# A minibinder for an ArsR family regulator

A protein surface that mixes charges, nonpolar side chains and an exposed β-strand asks a partner to complement all three at once. The site examined here, on an ArsR family transcriptional regulator from Nitrososphaerota, posed that problem for a 72-residue minibinder. Nothing was made or assayed; the structures and binding outcomes were all computed.

Target sequence: MLLQANAVFERMQENILSDEITRLFKEKDFIELNECWLLINHRETMKRILRCYGDQVKREILTTVSETPMTISKIIEKTGFPTSTIYREVDELVADGLLFRSGYSKSAKKTAVKLMALIQNMKVEIDGNHISVLVKTNNAYNDVFGI

Starting binder: DSKKFDRRLQRVLKLALKALDLYEAGDPRVKKVLKKARKAIKRLSQAGKRGGKYARIFSVGADALAAKVAQQ

Structure prediction before any mutation:
């Protein structure tokens, strides 16, 4: 069954093309450090990341799929949040560009899209009056989008 | 346990976001919020030895190289 996978795929493409995430990569509004770490320079992108990770449910979803892509049903199982909550929060995270499509589940009755977090690791640093957000993007994301 | 780390992480992230909003607004309260954020970072670092898998994904700090590079 491809209809559900297509709908999620279309949302992920829209989120990957969101203005702020697209601007990050198109305008290189970050400073590359070694080993794929990026210092996020754009204030609105930094705030989006902090807002999403500061929300308990969103953070749990992102953490759950930081190393292993998972379908929505698996995310529900692993996080223990209600189904409707996970669908809403995943939809918002996909819209914000922090979840992306990374494969499909090959179940006998259904093909379901697997989701993965854009960010593999994150550092938040405060030095005097400066706040810095550093991210290491997921290898699966880098393979698709050329980072 | 990882629950304590997660709660302290949430506080750091929320304070950082609030500080950025106050910074953009030119609001002098940003200094007080940054002080709270630095204290929250200390508490999170203490829990980091017990943070389990979440400590592997998230880190916090002060006087980082990346912050100094950004100041250039």
């Amino acid at each position: 069954m491809l209809l559900q996978a297509n709908a999620v795929f279309e949302r992920m493409q829209e989120n990957i093309l969101s203005d702020e995430i697209t601007r990050l990569f198109k305008e290189k509004d970050f400073i590359e450090l070694n080993e794929c770490w990026l210092l996020i320079n754009h204030r609105e992108t930094m705030k989006r990341i902090l807002r999403c990770y500061g929300d308990q449910v969103k953070r749990e979803i992102l953490t759950t799929v930081s190393e292993t892509p998972m379908t929505i049903s698996k995310i529900i199982e692993k996080t223990g949040f209600p189904t409707s909550t996970i669908y809403r929060e995943v939809d918002e995270l996909v819209a914000d560009g922090l979840l992306f499509r990374s494969g499909y589940s090959k179940s006998a009755k259904k093909t379901a899209v697997k989701l993965m977090a854009l960010i593999q690791n994150m550092k938040v640093e405060i030095d005097g009056n400066h706040i810095s957000v550093l991210v290491k993007t997921n290898n699966a994301y880098n393979d698709v989008f050329g980072i | 346990d990882s629950k304590k780390f997660d709660r302290r992480l949430q506080r750091v992230l929320k304070l950082a976001l609030k500080a950025l909003d106050l910074y953009e607004a030119g609001d002098p309260r940003v200094k007080k919020v940054l002080k709270k954020a630095r204290k929250a970072i200390k508490r999170l670092s203490q829990a980091g030895k017990r943070g389990g898998k979440y400590a592997r994904i998230f880190s916090v700090g002060a006087d980082a190289l990346a912050a100094k590079v950004a100041q250039q």

The binder's first helix lay against the target helix bearing K47, L50 and R51, while its short strand paired with target M122 to I126. Each variant was built on the best design so far, the baseline. Below, target residues are labelled as such, and all others are the binder's.

1. For the Y23Q/R38I variant, we would expect stronger binding than for the starting design. In helix 1, Y23 had only grazed target R43, whereas glutamine hydrogen-bonded to the backbone of target N129. In helix 2, R38 gave up a hydrogen bond to the backbone of target G128, and isoleucine packed against target I126. Either the new polar anchor or the nonpolar contact could have helped. Both mutations entered the baseline.

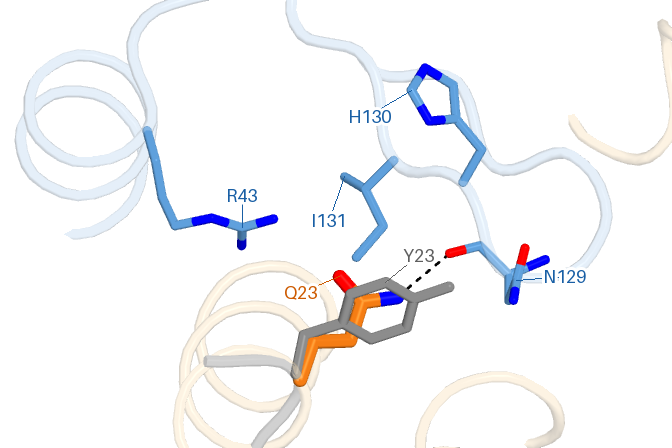
Y23Q beside target R43, N129 and I131, with the old side chain gray, the new one orange and target residues blue. Each close-up shows one of several predicted models, with close polar atoms joined by dashes; a bond that most other predictions lack is treated as absent in the text.

2. L17V with E24V may render the binder far less potent than the baseline. Both sites lay in helix 1. L17 had covered target K47, L50 and R51, but the shorter valine missed K47. V24 rested on target R43 and could not replace the glutamate's salt bridge to K47. Loosening the hold on this lysine from both positions was a plausible cause, although Q10 also lost target R59. The baseline stood.

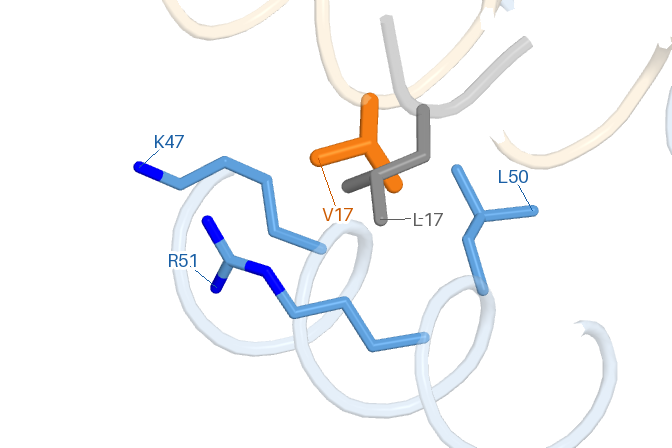
L17V with target K47, L50 and R51.

3. If E24K with I57Y were tested, it should come out far behind the baseline. K24 formed a salt bridge with target E44 at the expense of the one with target K47. In helix 3, Y57 kept the isoleucine's contact with target T63 and extended to target S66 and E67. Placing a cation near target R43 and K47 may have been costly, but the tyrosine could have shared the blame. Neither was kept.

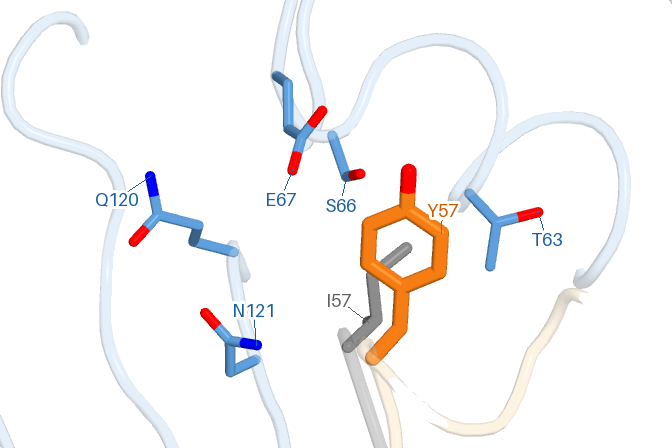
I57Y with target T63, S66 and E67.

4. Under Q23T and A64Y, predicted affinity went down, and the baseline stayed. The shorter threonine lost the hydrogen bond to the backbone of target N129. In helix 4, Y64 lay against target E125 and D127, where alanine had made little contact. An aromatic ring on acidic residues was perhaps poor compensation for the lost bond.

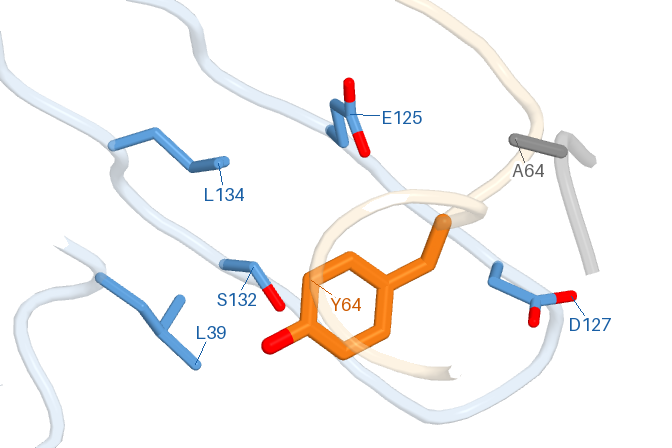
A64Y near target E125 and D127, with the old binder superimposed on the new pose.

5. For L34F with D63R, we would expect binding on par with the baseline's. In helix 2, F34 added target I126 and G128 to the leucine's contacts with target N129 and I131. In the loop after the strand, R63 replaced a like-charge approach to target D127 with salt bridges to target E125 and D127. These apparent gains may have been offset as L13 left target M122 and L17 left target L50. Neither mutation was retained.

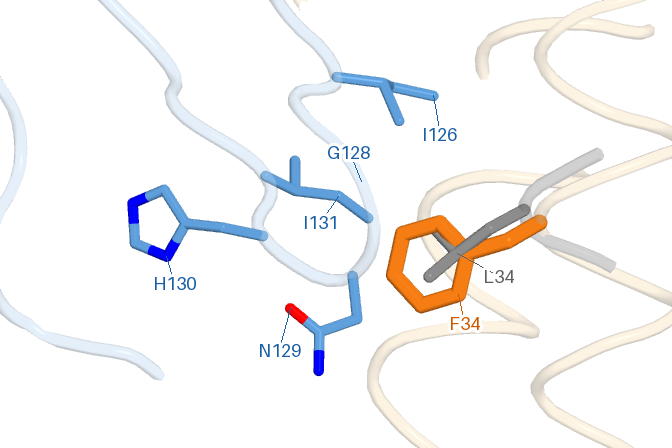
L34F with target I126, G128, N129 and I131.

6. Q10T with L17R may leave the binder less potent than the baseline. In helix 1, T10 kept a hydrogen bond to target R59 but no longer packed against it. R17 spanned the same residues as leucine, yet brought a positive charge close to target R51, a likely source of repulsion. The pair was discarded.

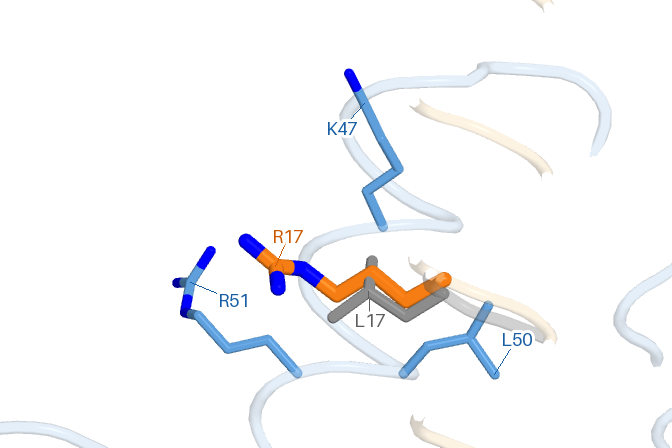
L17R with target K47, L50 and R51.

7. In a test, I57M with F58Y should finish level with the baseline. M57 reached target S66 as well as T63. On the strand, Y58 kept the ring against target Y53 and M122, left target R59, and hydrogen-bonded to target T63. Meanwhile K53 lost its salt bridge to target E60, so gains and losses may have cancelled. The baseline was unchanged.

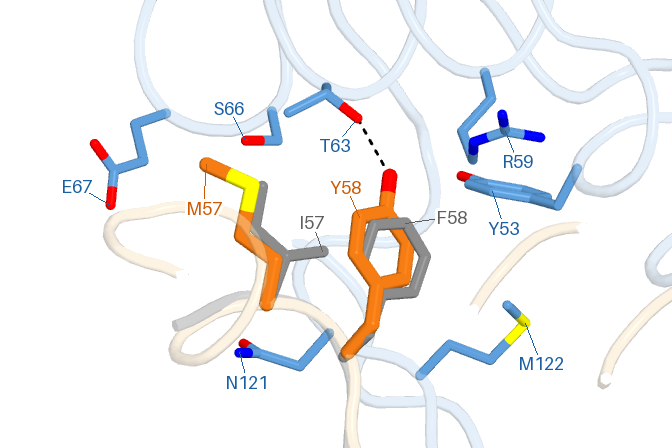
I57M and F58Y with target Y53, R59, T63, S66 and M122.

8. With K53S and G61D, modelled affinity fell, and neither was kept. In helix 3, serine lost the lysine's salt bridge to target E60 and its packing on target T63; neighbouring Y54 also released E60. On the strand, D61 lacked the backbone hydrogen bonds that glycine had made with target V124 and I126. An acid may have been unwelcome so near target E125, though the helix 3 losses could also explain the decline.

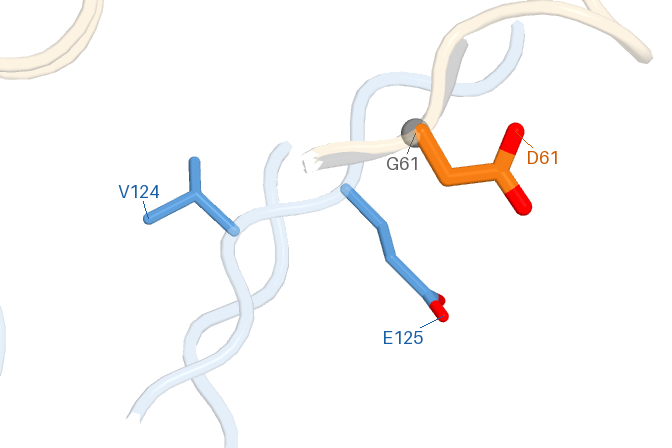
G61D with target V124 and E125.

9. For L17I with L20M, we would expect weaker binding than the baseline's. I17 touched the same residues as leucine. Further along helix 1, M20 kept target M46, K47 and I131, trading a backbone hydrogen bond to target R43 for packing. These local contacts explained little, but Q10 lost target R59 and L13 lost target M122, suggesting a subtly reseated helix. The baseline stood.

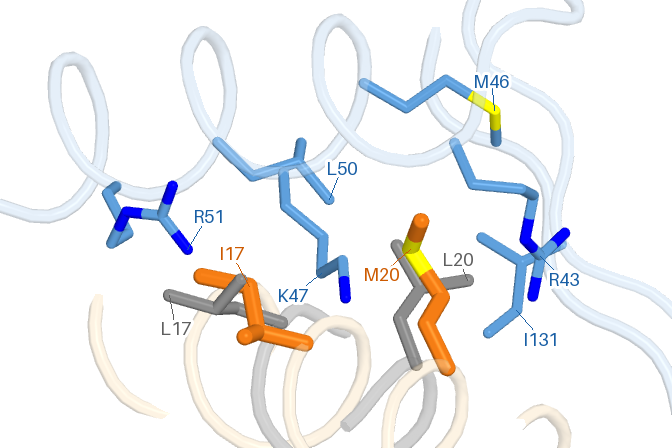
L17I and L20M with target R43, M46, K47, L50, R51 and I131.

10. I57K with F58Y may leave the binder about as potent as the baseline. K57 left target T63 for a hydrogen bond to target S66 and a salt bridge to target E67. Y58 again hydrogen-bonded to T63, and K53 again lost target E60. Exposed polar contacts compete with water, which may explain the lack of net gain. Neither mutation was adopted.

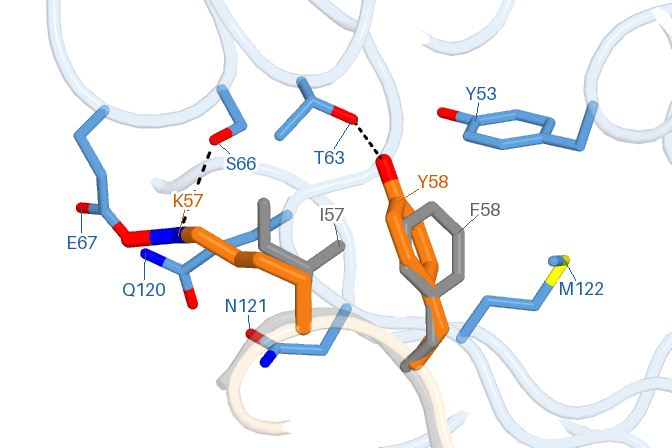
I57K and F58Y with target Y53, T63, S66, E67 and M122.

11. If tested, L17N with L34F should trail the baseline. The small, polar N17 touched only target L50, abandoning target K47 and R51. F34 spread across target I126 and G128 to I131, while I38 lost I126. Since L34F had appeared in a neutral variant, asparagine was the likelier culprit. Both were dropped.

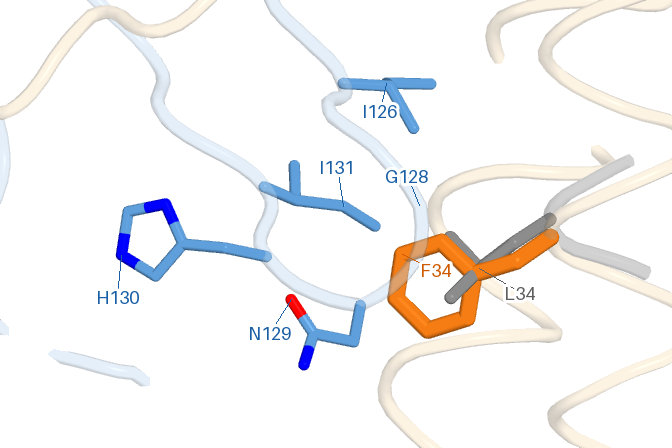
L34F with target I126, G128, N129, H130 and I131.

12. Under D6S and F58Y, predicted affinity went up. Near the start of helix 1, S6 replaced a salt bridge to target R59 with a hydrogen bond. Y58 bonded to target T63 as before, and K53 exchanged target E60 for the backbone of T63. The earlier F58Y variants had been neutral, so the gain may have required D6S or the retained I57; the contacts did not settle this. Both mutations joined the baseline.

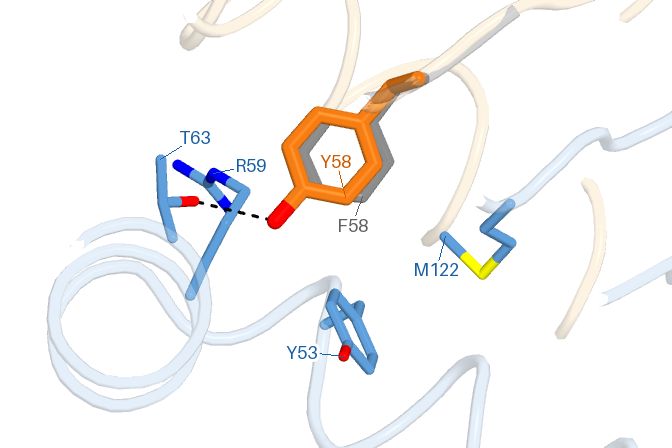
F58Y with target Y53, R59, T63 and M122.

13. For E24W with R56H, we would expect weaker binding than the new baseline's. E24 now formed salt bridges with target R43 and K47, whereas tryptophan merely lay against R43. In helix 3, H56 reduced a salt bridge with target E67 to a hydrogen bond. Lost charge pairing at either site could have been responsible, and neither mutation was kept.

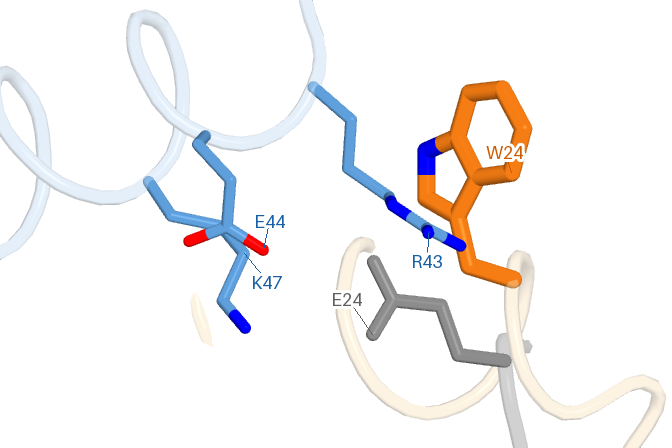
E24W with target R43, E44 and K47.

14. A16M with L20I may make the binder as potent as the baseline, but no more so. In helix 1, A16 had touched target L50; methionine reached instead to target V124, I126 and I131. I20 preserved the leucine's packing and added target R43. This nonpolar patch seemed to accommodate different shapes without rewarding them. The baseline remained.

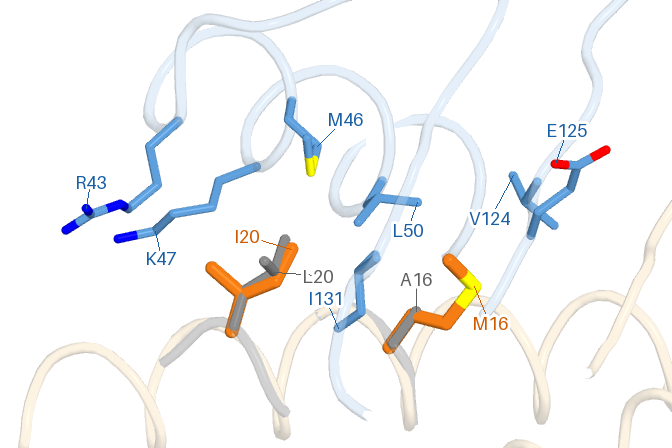
A16M and L20I with target R43, M46, K47, L50, V124 and I131.

15. Put to the test, E24D with S59A should come out level with the baseline. Aspartate preserved the salt bridges to target R43 and K47, suggesting that charge mattered more than length. On the strand, A59 kept the backbone hydrogen bonds to target M122 and V124, which need no hydroxyl, and touched target K123. Neither was carried forward.

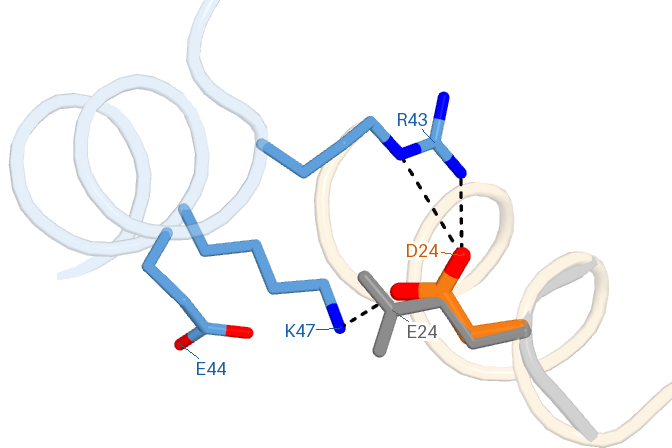
E24D with target R43, E44 and K47.

16. With L34F and G61K, computed affinity held steady, and the baseline stayed. F34 added target G128, while I38 lost target I126 and L17 lost target L50. K61 preserved the backbone pairing with target V124 and I126. Glycine was therefore apparently dispensable, and the earlier disruption with aspartate may have reflected its charge or shape.

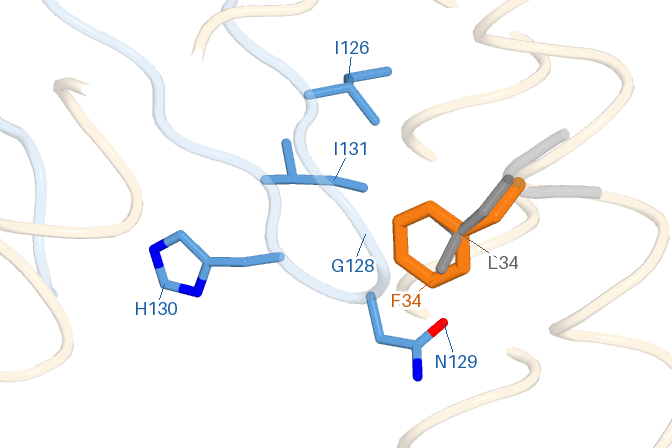
L34F with target I126, G128, N129 and I131.

The best design overall was variant 12, carrying D6S, Y23Q, R38I and F58Y. It was predicted to bind more strongly than the starting design, with a confidently modelled interface.

Final binder: DSKKFSRRLQRVLKLALKALDLQEAGDPRVKKVLKKAIKAIKRLSQAGKRGGKYARIYSVGADALAAKVAQQ

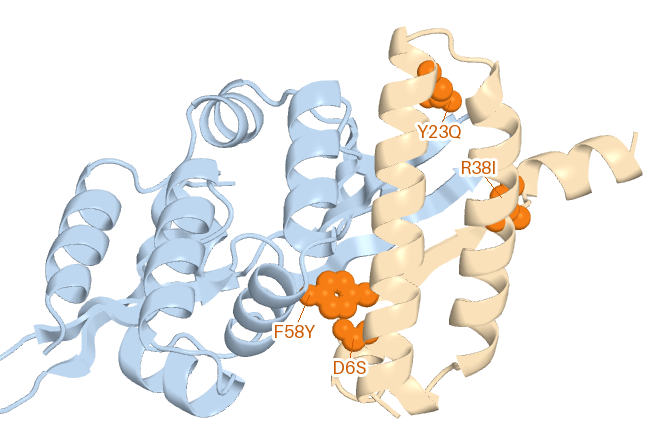
The final complex, with the target pale blue, the binder pale orange and the side chains that differ from the start as orange spheres.

Because mutations came in pairs, the preferences of single positions remained inferences. The predictions favored a nonpolar face on helix 1, built from L13, L17 and L20, against target M46, L50, Y53 and the hydrocarbon stems of target K47 and R51. Every variant replacing L17 fared worse, as did every one lacking an acid at position 24 to meet target R43 and K47. Q23 supplied a hydrogen bond to the backbone of target N129, and L34, I38 and I41 covered target I126.

The models also favored intact backbone pairing from positions 57 to 63 with the target strand, where several side chains were tolerated. Around it, the best design placed Y58 against target Y53, M122 and T63, R56 beside target E67, and the polar S6 and Q10 at target R59. The changes to avoid were those seen in variants with weaker predicted binding, chiefly replacing L17, removing the negative charge at 24, shortening Q23 and putting aspartate at 61. Extra bulk or additional salt bridges did not by themselves ensure a better prediction.